Client: The target is acylphosphatase from Betaproteobacteria: MSEAVRVLITGRVQGVGFRDAALRQACRLGVVGWVRNLVSGQVEAHIQGDNPLVMQMVDWCRQGPPGARVDELVTRPVEIESLSGFSRLPTA

The starting binder is: MSEEERELRRLVEEYSRRFRRRGWRVAARFGSYISVYISSGNRRILLYLNYSPERFDRVMERLLEELR

Modelled complex:
Amino acid sequence: MSEAVRVLITGRVQGVGFRDAALRQACRLGVVGWVRNLVSGQVEAHIQGDNPLVMQMVDWCRQGPPGARVDELVTRPVEIESLSGFSRLPTA
Amino acid sequence: MSEEERELRRLVEEYSRRFRRRGWRVAARFGSYISVYISSGNRRILLYLNYSPERFDRVMERLLEELR
């Protein structure tokens, strides 16, 4: 089953290579979506794909790359979007 | 068990009742982090949090405001 989730990540998550690591992990897992920094200091991601792969990607985001400290991670179910890869978006 | 974990377990029980009134089930696992699973049918919200009653309370209240 395919699903999409929006993920909001709070902690020391910017300036630690989080977005680039997320891009690499998403490509390894075969999920699509995007990741971006927010002016709040959080990282936001859209993760879409087969349900178990989406879950694996979310579990990876809880850990993050070395140097990250994730204090809070919240997902929301969202509608599937027409997407063909995983990309970094501009800071919002 | 620590005072923070005891408070968190109490809060999980309190919020589980409040979420259930909205049609959402809440389950939590206490490990290195608190993992909270909130579900309704096929919809699922996942939370991963450090052990902090204040953060837990804030996050859960925000979610209740967003869920109808």

Consultant: All structures and binding changes here are computed predictions, not lab measurements.

Client: What happens with L to V at position 47, on the binder's third strand?

Consultant: The mutant ranks higher and becomes the parent for the next swap. Both side chains rest against target V74, and binder R55 gains packing against target E72. Valine's preference for strands may help.

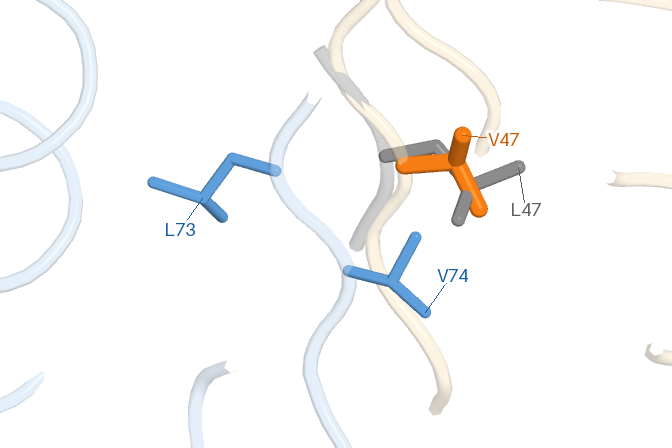
L to V at position 47 beside target L73 and V74, with the old side chain gray, the new one orange and target residues blue. Each close-up shows one of several predicted models, with close polar atoms joined by dashes; the text counts only contacts that most of the models share.

Client: And V to L at position 59, in the second helix?

Consultant: The modelled interaction gets much weaker. Valine sits against target E72, while leucine also reaches V74. The extra contact brings no advantage, perhaps because the longer side chain crowds this spot.

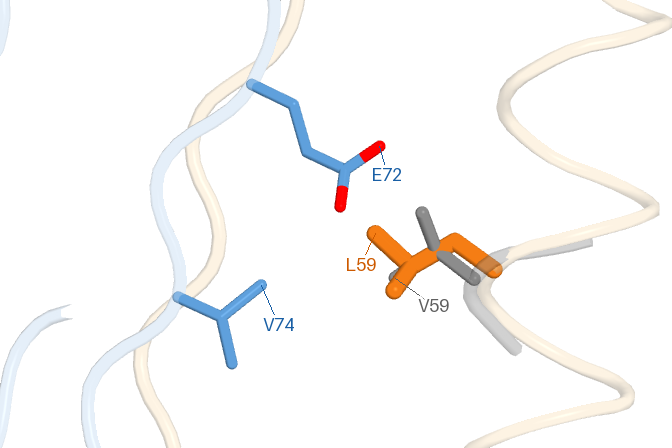
V to L at position 59, with target E72 and V74.

Client: What about R to M at position 43, on the third strand?

Consultant: It ranks lower, so arginine stays. Either residue leans on target P77, and the contacts don't explain the drop.

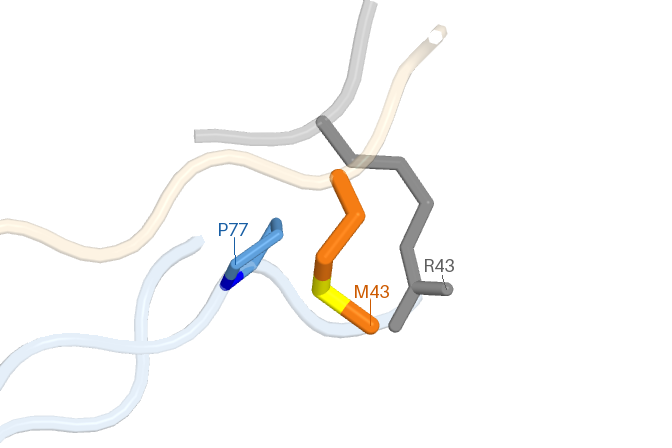
R to M at position 43, beside target P77.

Client: How does R to E at position 55, in the second helix, fare?

Consultant: It is predicted to be strongly deleterious. Arginine lies against target D71 and E72 and forms a salt bridge with E72. Glutamate probably repels that acidic pair, though the mutant cannot be placed reliably on the target.

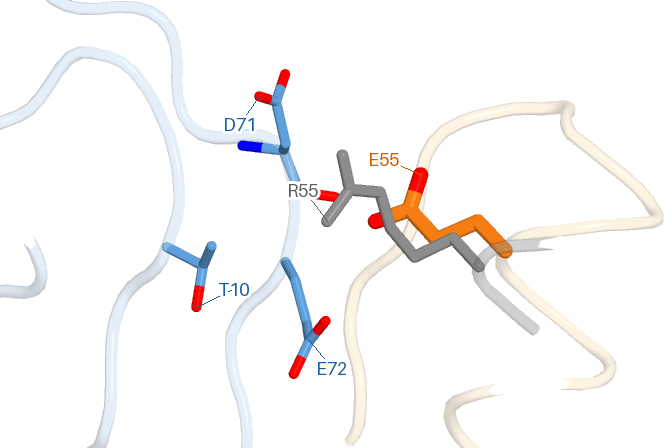
R to E at position 55, with target T10, D71 and E72.

Client: And Y to Q at position 33, in a binder loop?

Consultant: The ranking is about the same, and the parent keeps tyrosine. Packing against target R62 gives way to a hydrogen bond with the backbone of target V70, while binder Y48 loses its hydrogen bond to target D59. The gain and losses may cancel.

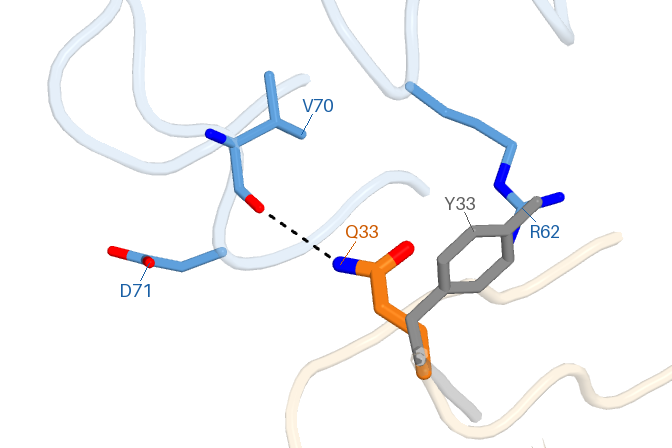
Y to Q at position 33, near target R62, V70 and D71.

Client: What does V to A at position 59 do?

Consultant: This mutant ranks far lower. Alanine only grazes target E72, where valine makes steady contact, so the smaller side chain probably leaves a gap.

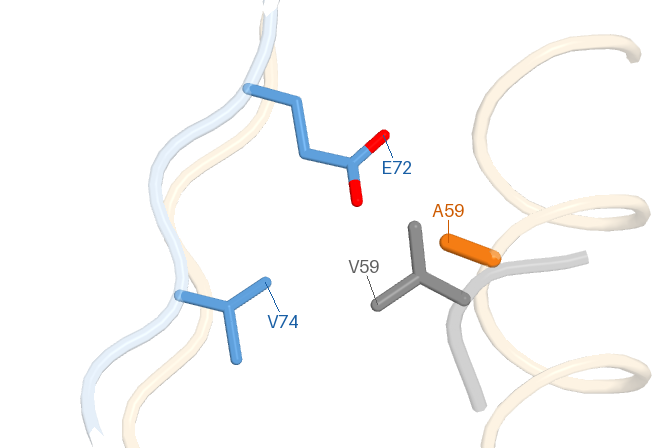
V to A at position 59, with target E72 and V74.

Client: Further along that helix, what about L to F at position 63?

Consultant: The modelled interaction becomes far weaker. Leucine hardly reaches target V74 and R76, whereas phenylalanine presses against both. The rigid ring may be too bulky for the helix to sit comfortably.

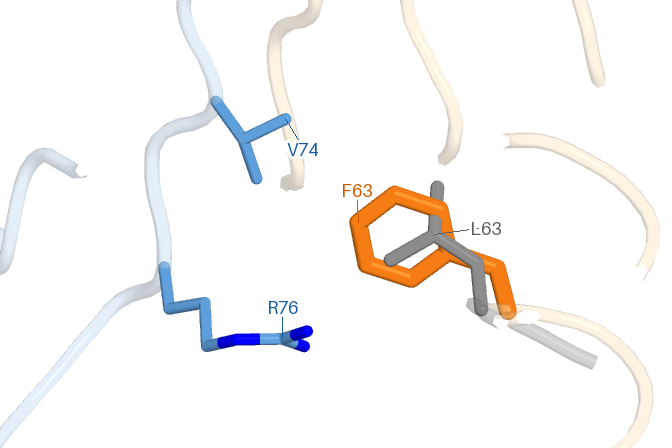
L to F at position 63, facing target V74 and R76.

Client: And N to V at position 50, in the loop after the third strand?

Consultant: That swap is predicted to be beneficial and joins V47 in the parent. The backbone hydrogen bond with target D71 persists, and valine adds packing against that residue. Binder Y33 also gains a hydrogen bond to the backbone of target V70, suggesting that both loops settle more snugly.

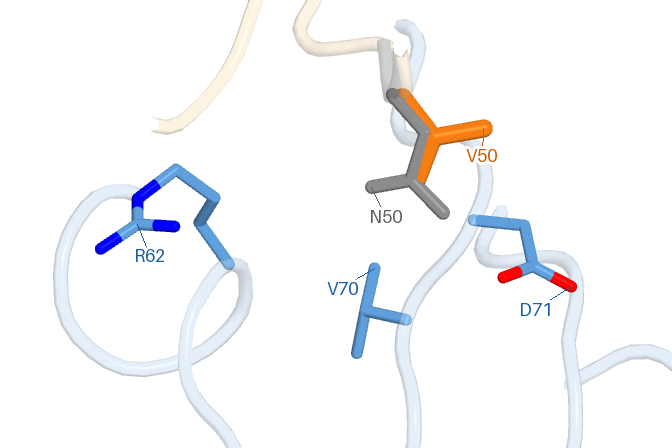
N to V at position 50, near target R62, V70 and D71.

Client: How about Y to Q at position 48, on the third strand?

Consultant: It ranks far below the parent. Tyrosine lies against target R62 and L73 and hydrogen bonds to D59. Glutamine keeps the backbone pairing with L73 and the contact with R62, but its side chain bonds to R62 instead of D59 and no longer packs against L73. The ring's broad surface probably matters here.

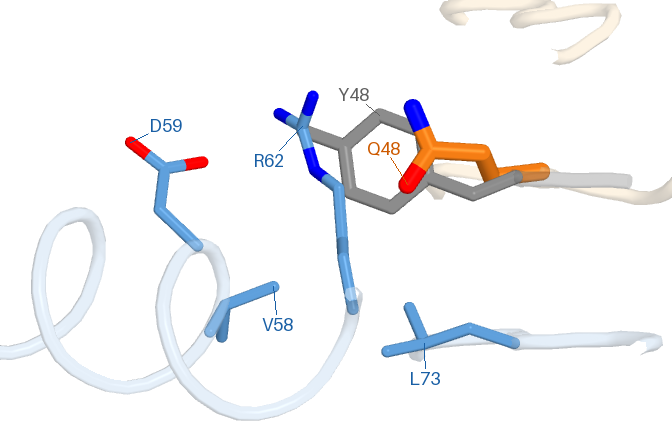
Y to Q at position 48, among target V58, D59, R62 and L73.

Client: With V50 in the parent, what does V to L at position 59 do?

Consultant: The modelled interaction gets weaker. Leucine again touches target V74 as well as E72, and this time binder R55 gains a salt bridge with target D71. Those additions apparently cannot offset a poorer fit.

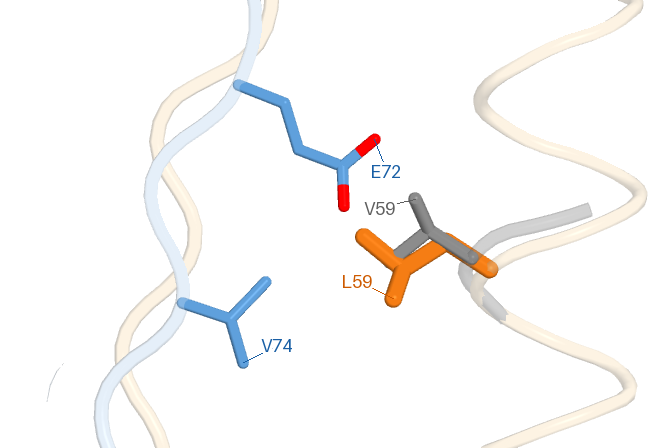
V to L at position 59, beside target E72 and V74.

Client: And E to V at position 4, in the first helix?

Consultant: The swap is predicted to be neutral and is not kept. Neither residue makes lasting contact with the target, which likely explains why losing the charge matters so little.

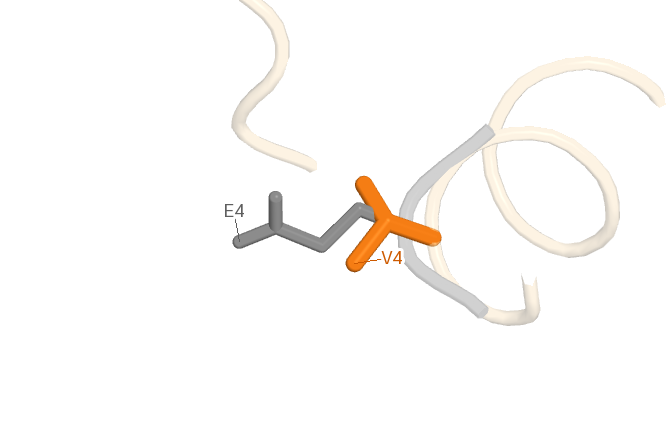
E to V at position 4, with no target residue close enough to draw.

Client: What about I to W at position 45, on the third strand?

Consultant: This one ranks much lower. Isoleucine only brushes target V74, T75 and P77, while tryptophan rests on R76 and P77. Making room for so large a ring may disturb the neighbouring strand pairing, though the contacts don't show that.

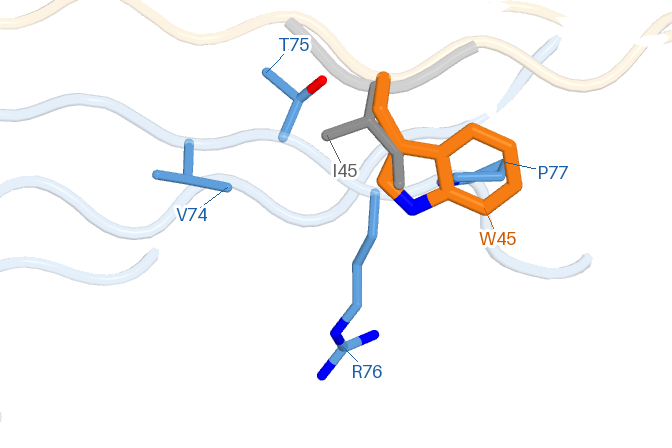
I to W at position 45, along target V74, T75, R76 and P77.

Client: How does R to W at position 55 turn out?

Consultant: It is predicted to be highly deleterious, and no trustworthy bound arrangement emerges. Tryptophan cannot replace arginine's salt bridge to target E72. Since both an acidic and an aromatic replacement fare badly, the positive charge is probably important.

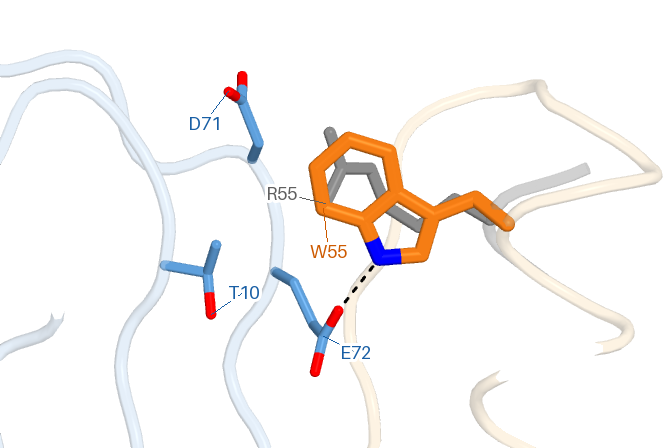
R to W at position 55, with target T10, D71 and E72.

Client: And R to F at position 44, on the third strand?

Consultant: It ranks about level with the parent, which stays unchanged. Arginine forms a salt bridge with target E3 and touches M55; phenylalanine trades both for contact with target V5. Binder Y48 also loses its bond to target D59, and binder R55 its packing against target D71. The new hydrophobic contact may just cover those losses.

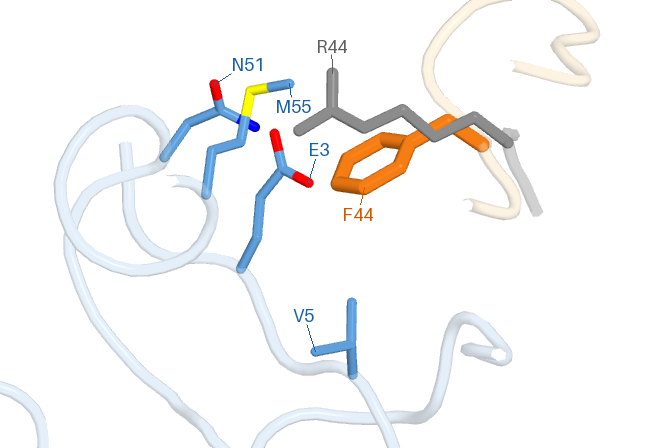
R to F at position 44, near target E3, V5, N51 and M55.

Client: What happens with V to K at position 59?

Consultant: The mutant ranks far lower, and its placement on the target is uncertain. Valine's neighbour, target E72, is acidic, but a nearby opposite charge is no guarantee of a good match. Lysine may be too long and polar for this space.

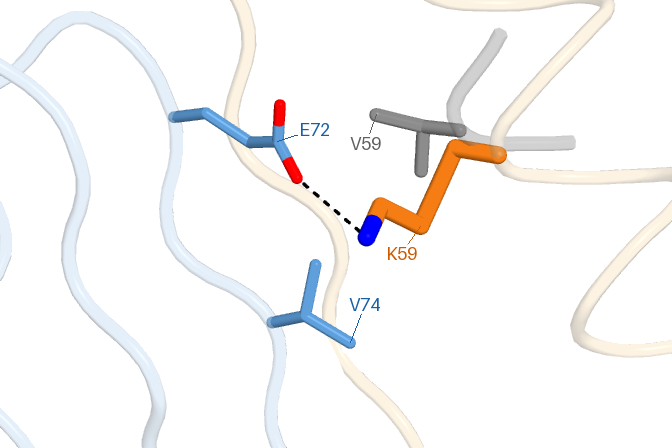
V to K at position 59, with target E72 and V74.

Client: And R to W at position 44?

Consultant: The modelled interaction gets stronger, and the swap is kept. Tryptophan replaces the salt bridge to target E3 with a hydrogen bond and spreads across target E3, V5, V54, M55 and T75. Elsewhere, binder L46 loses packing against target T75, binder Y48 its bond to target D59, and binder R55 its packing against target D71. Compared with phenylalanine, tryptophan offers a wider surface and a ring NH that can donate a hydrogen bond, which may explain the difference.

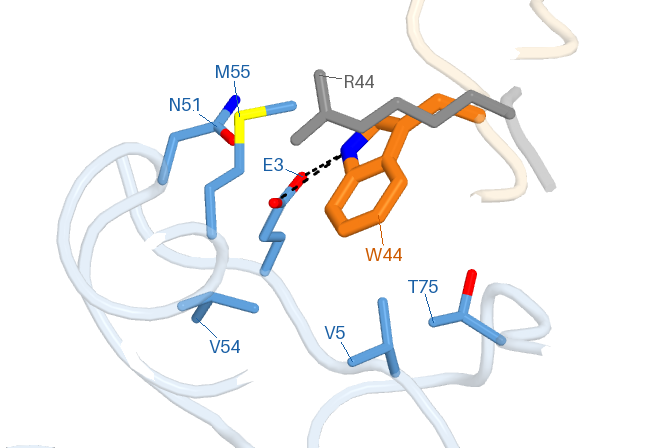
R to W at position 44, among target E3, V5, N51, V54, M55 and T75.

Client: Which design is best overall?

Consultant: The one combining L to V at position 47, N to V at position 50 and R to W at position 44. It ranks far higher than the start, and its interface is predicted with confidence.

Its sequence is: MSEEERELRRLVEEYSRRFRRRGWRVAARFGSYISVYISSGNRWILVYLVYSPERFDRVMERLLEELR

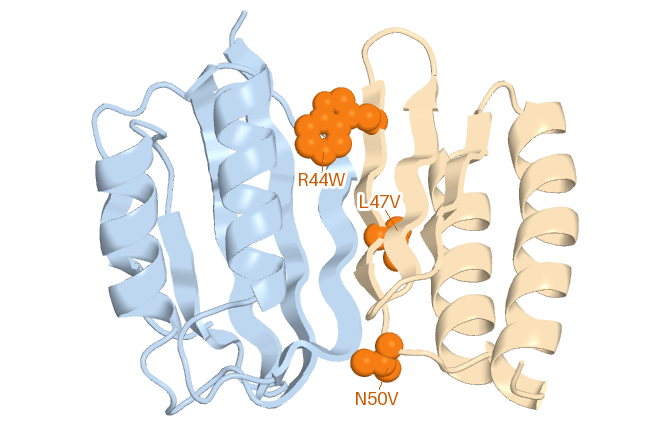
The whole final complex, with the target pale blue, the binder pale orange and the changed side chains W44, V47 and V50 as orange spheres.

Client: So what does this target want from a binder?

Consultant: The predictions favor a strand paired with the target's own, through backbone hydrogen bonds from binder L46, Y48 and V50 to target T75, L73 and D71. Along it, they favor tryptophan at 44 over the hydrophobic patch of target V5, V54 and M55, compact valines at 47 and 50, and tyrosine at 48 against target R62 and L73. That tyrosine's packing seems to count more than its hydrogen bond to target D59, which the best design lacks.

On the binder's second helix, they favor arginine at 55 and valine at 59, both against target E72. Binder E66 also forms a salt bridge with target R76, though no swap tests it.

Binder positions 4 and 33 each tolerate the one swap tried. The changes predicted to hurt are glutamate or tryptophan at 55, a smaller, longer or charged residue at 59, glutamine at 48, methionine at 43, and bulky rings at 45 and 63, even though those rings add contacts.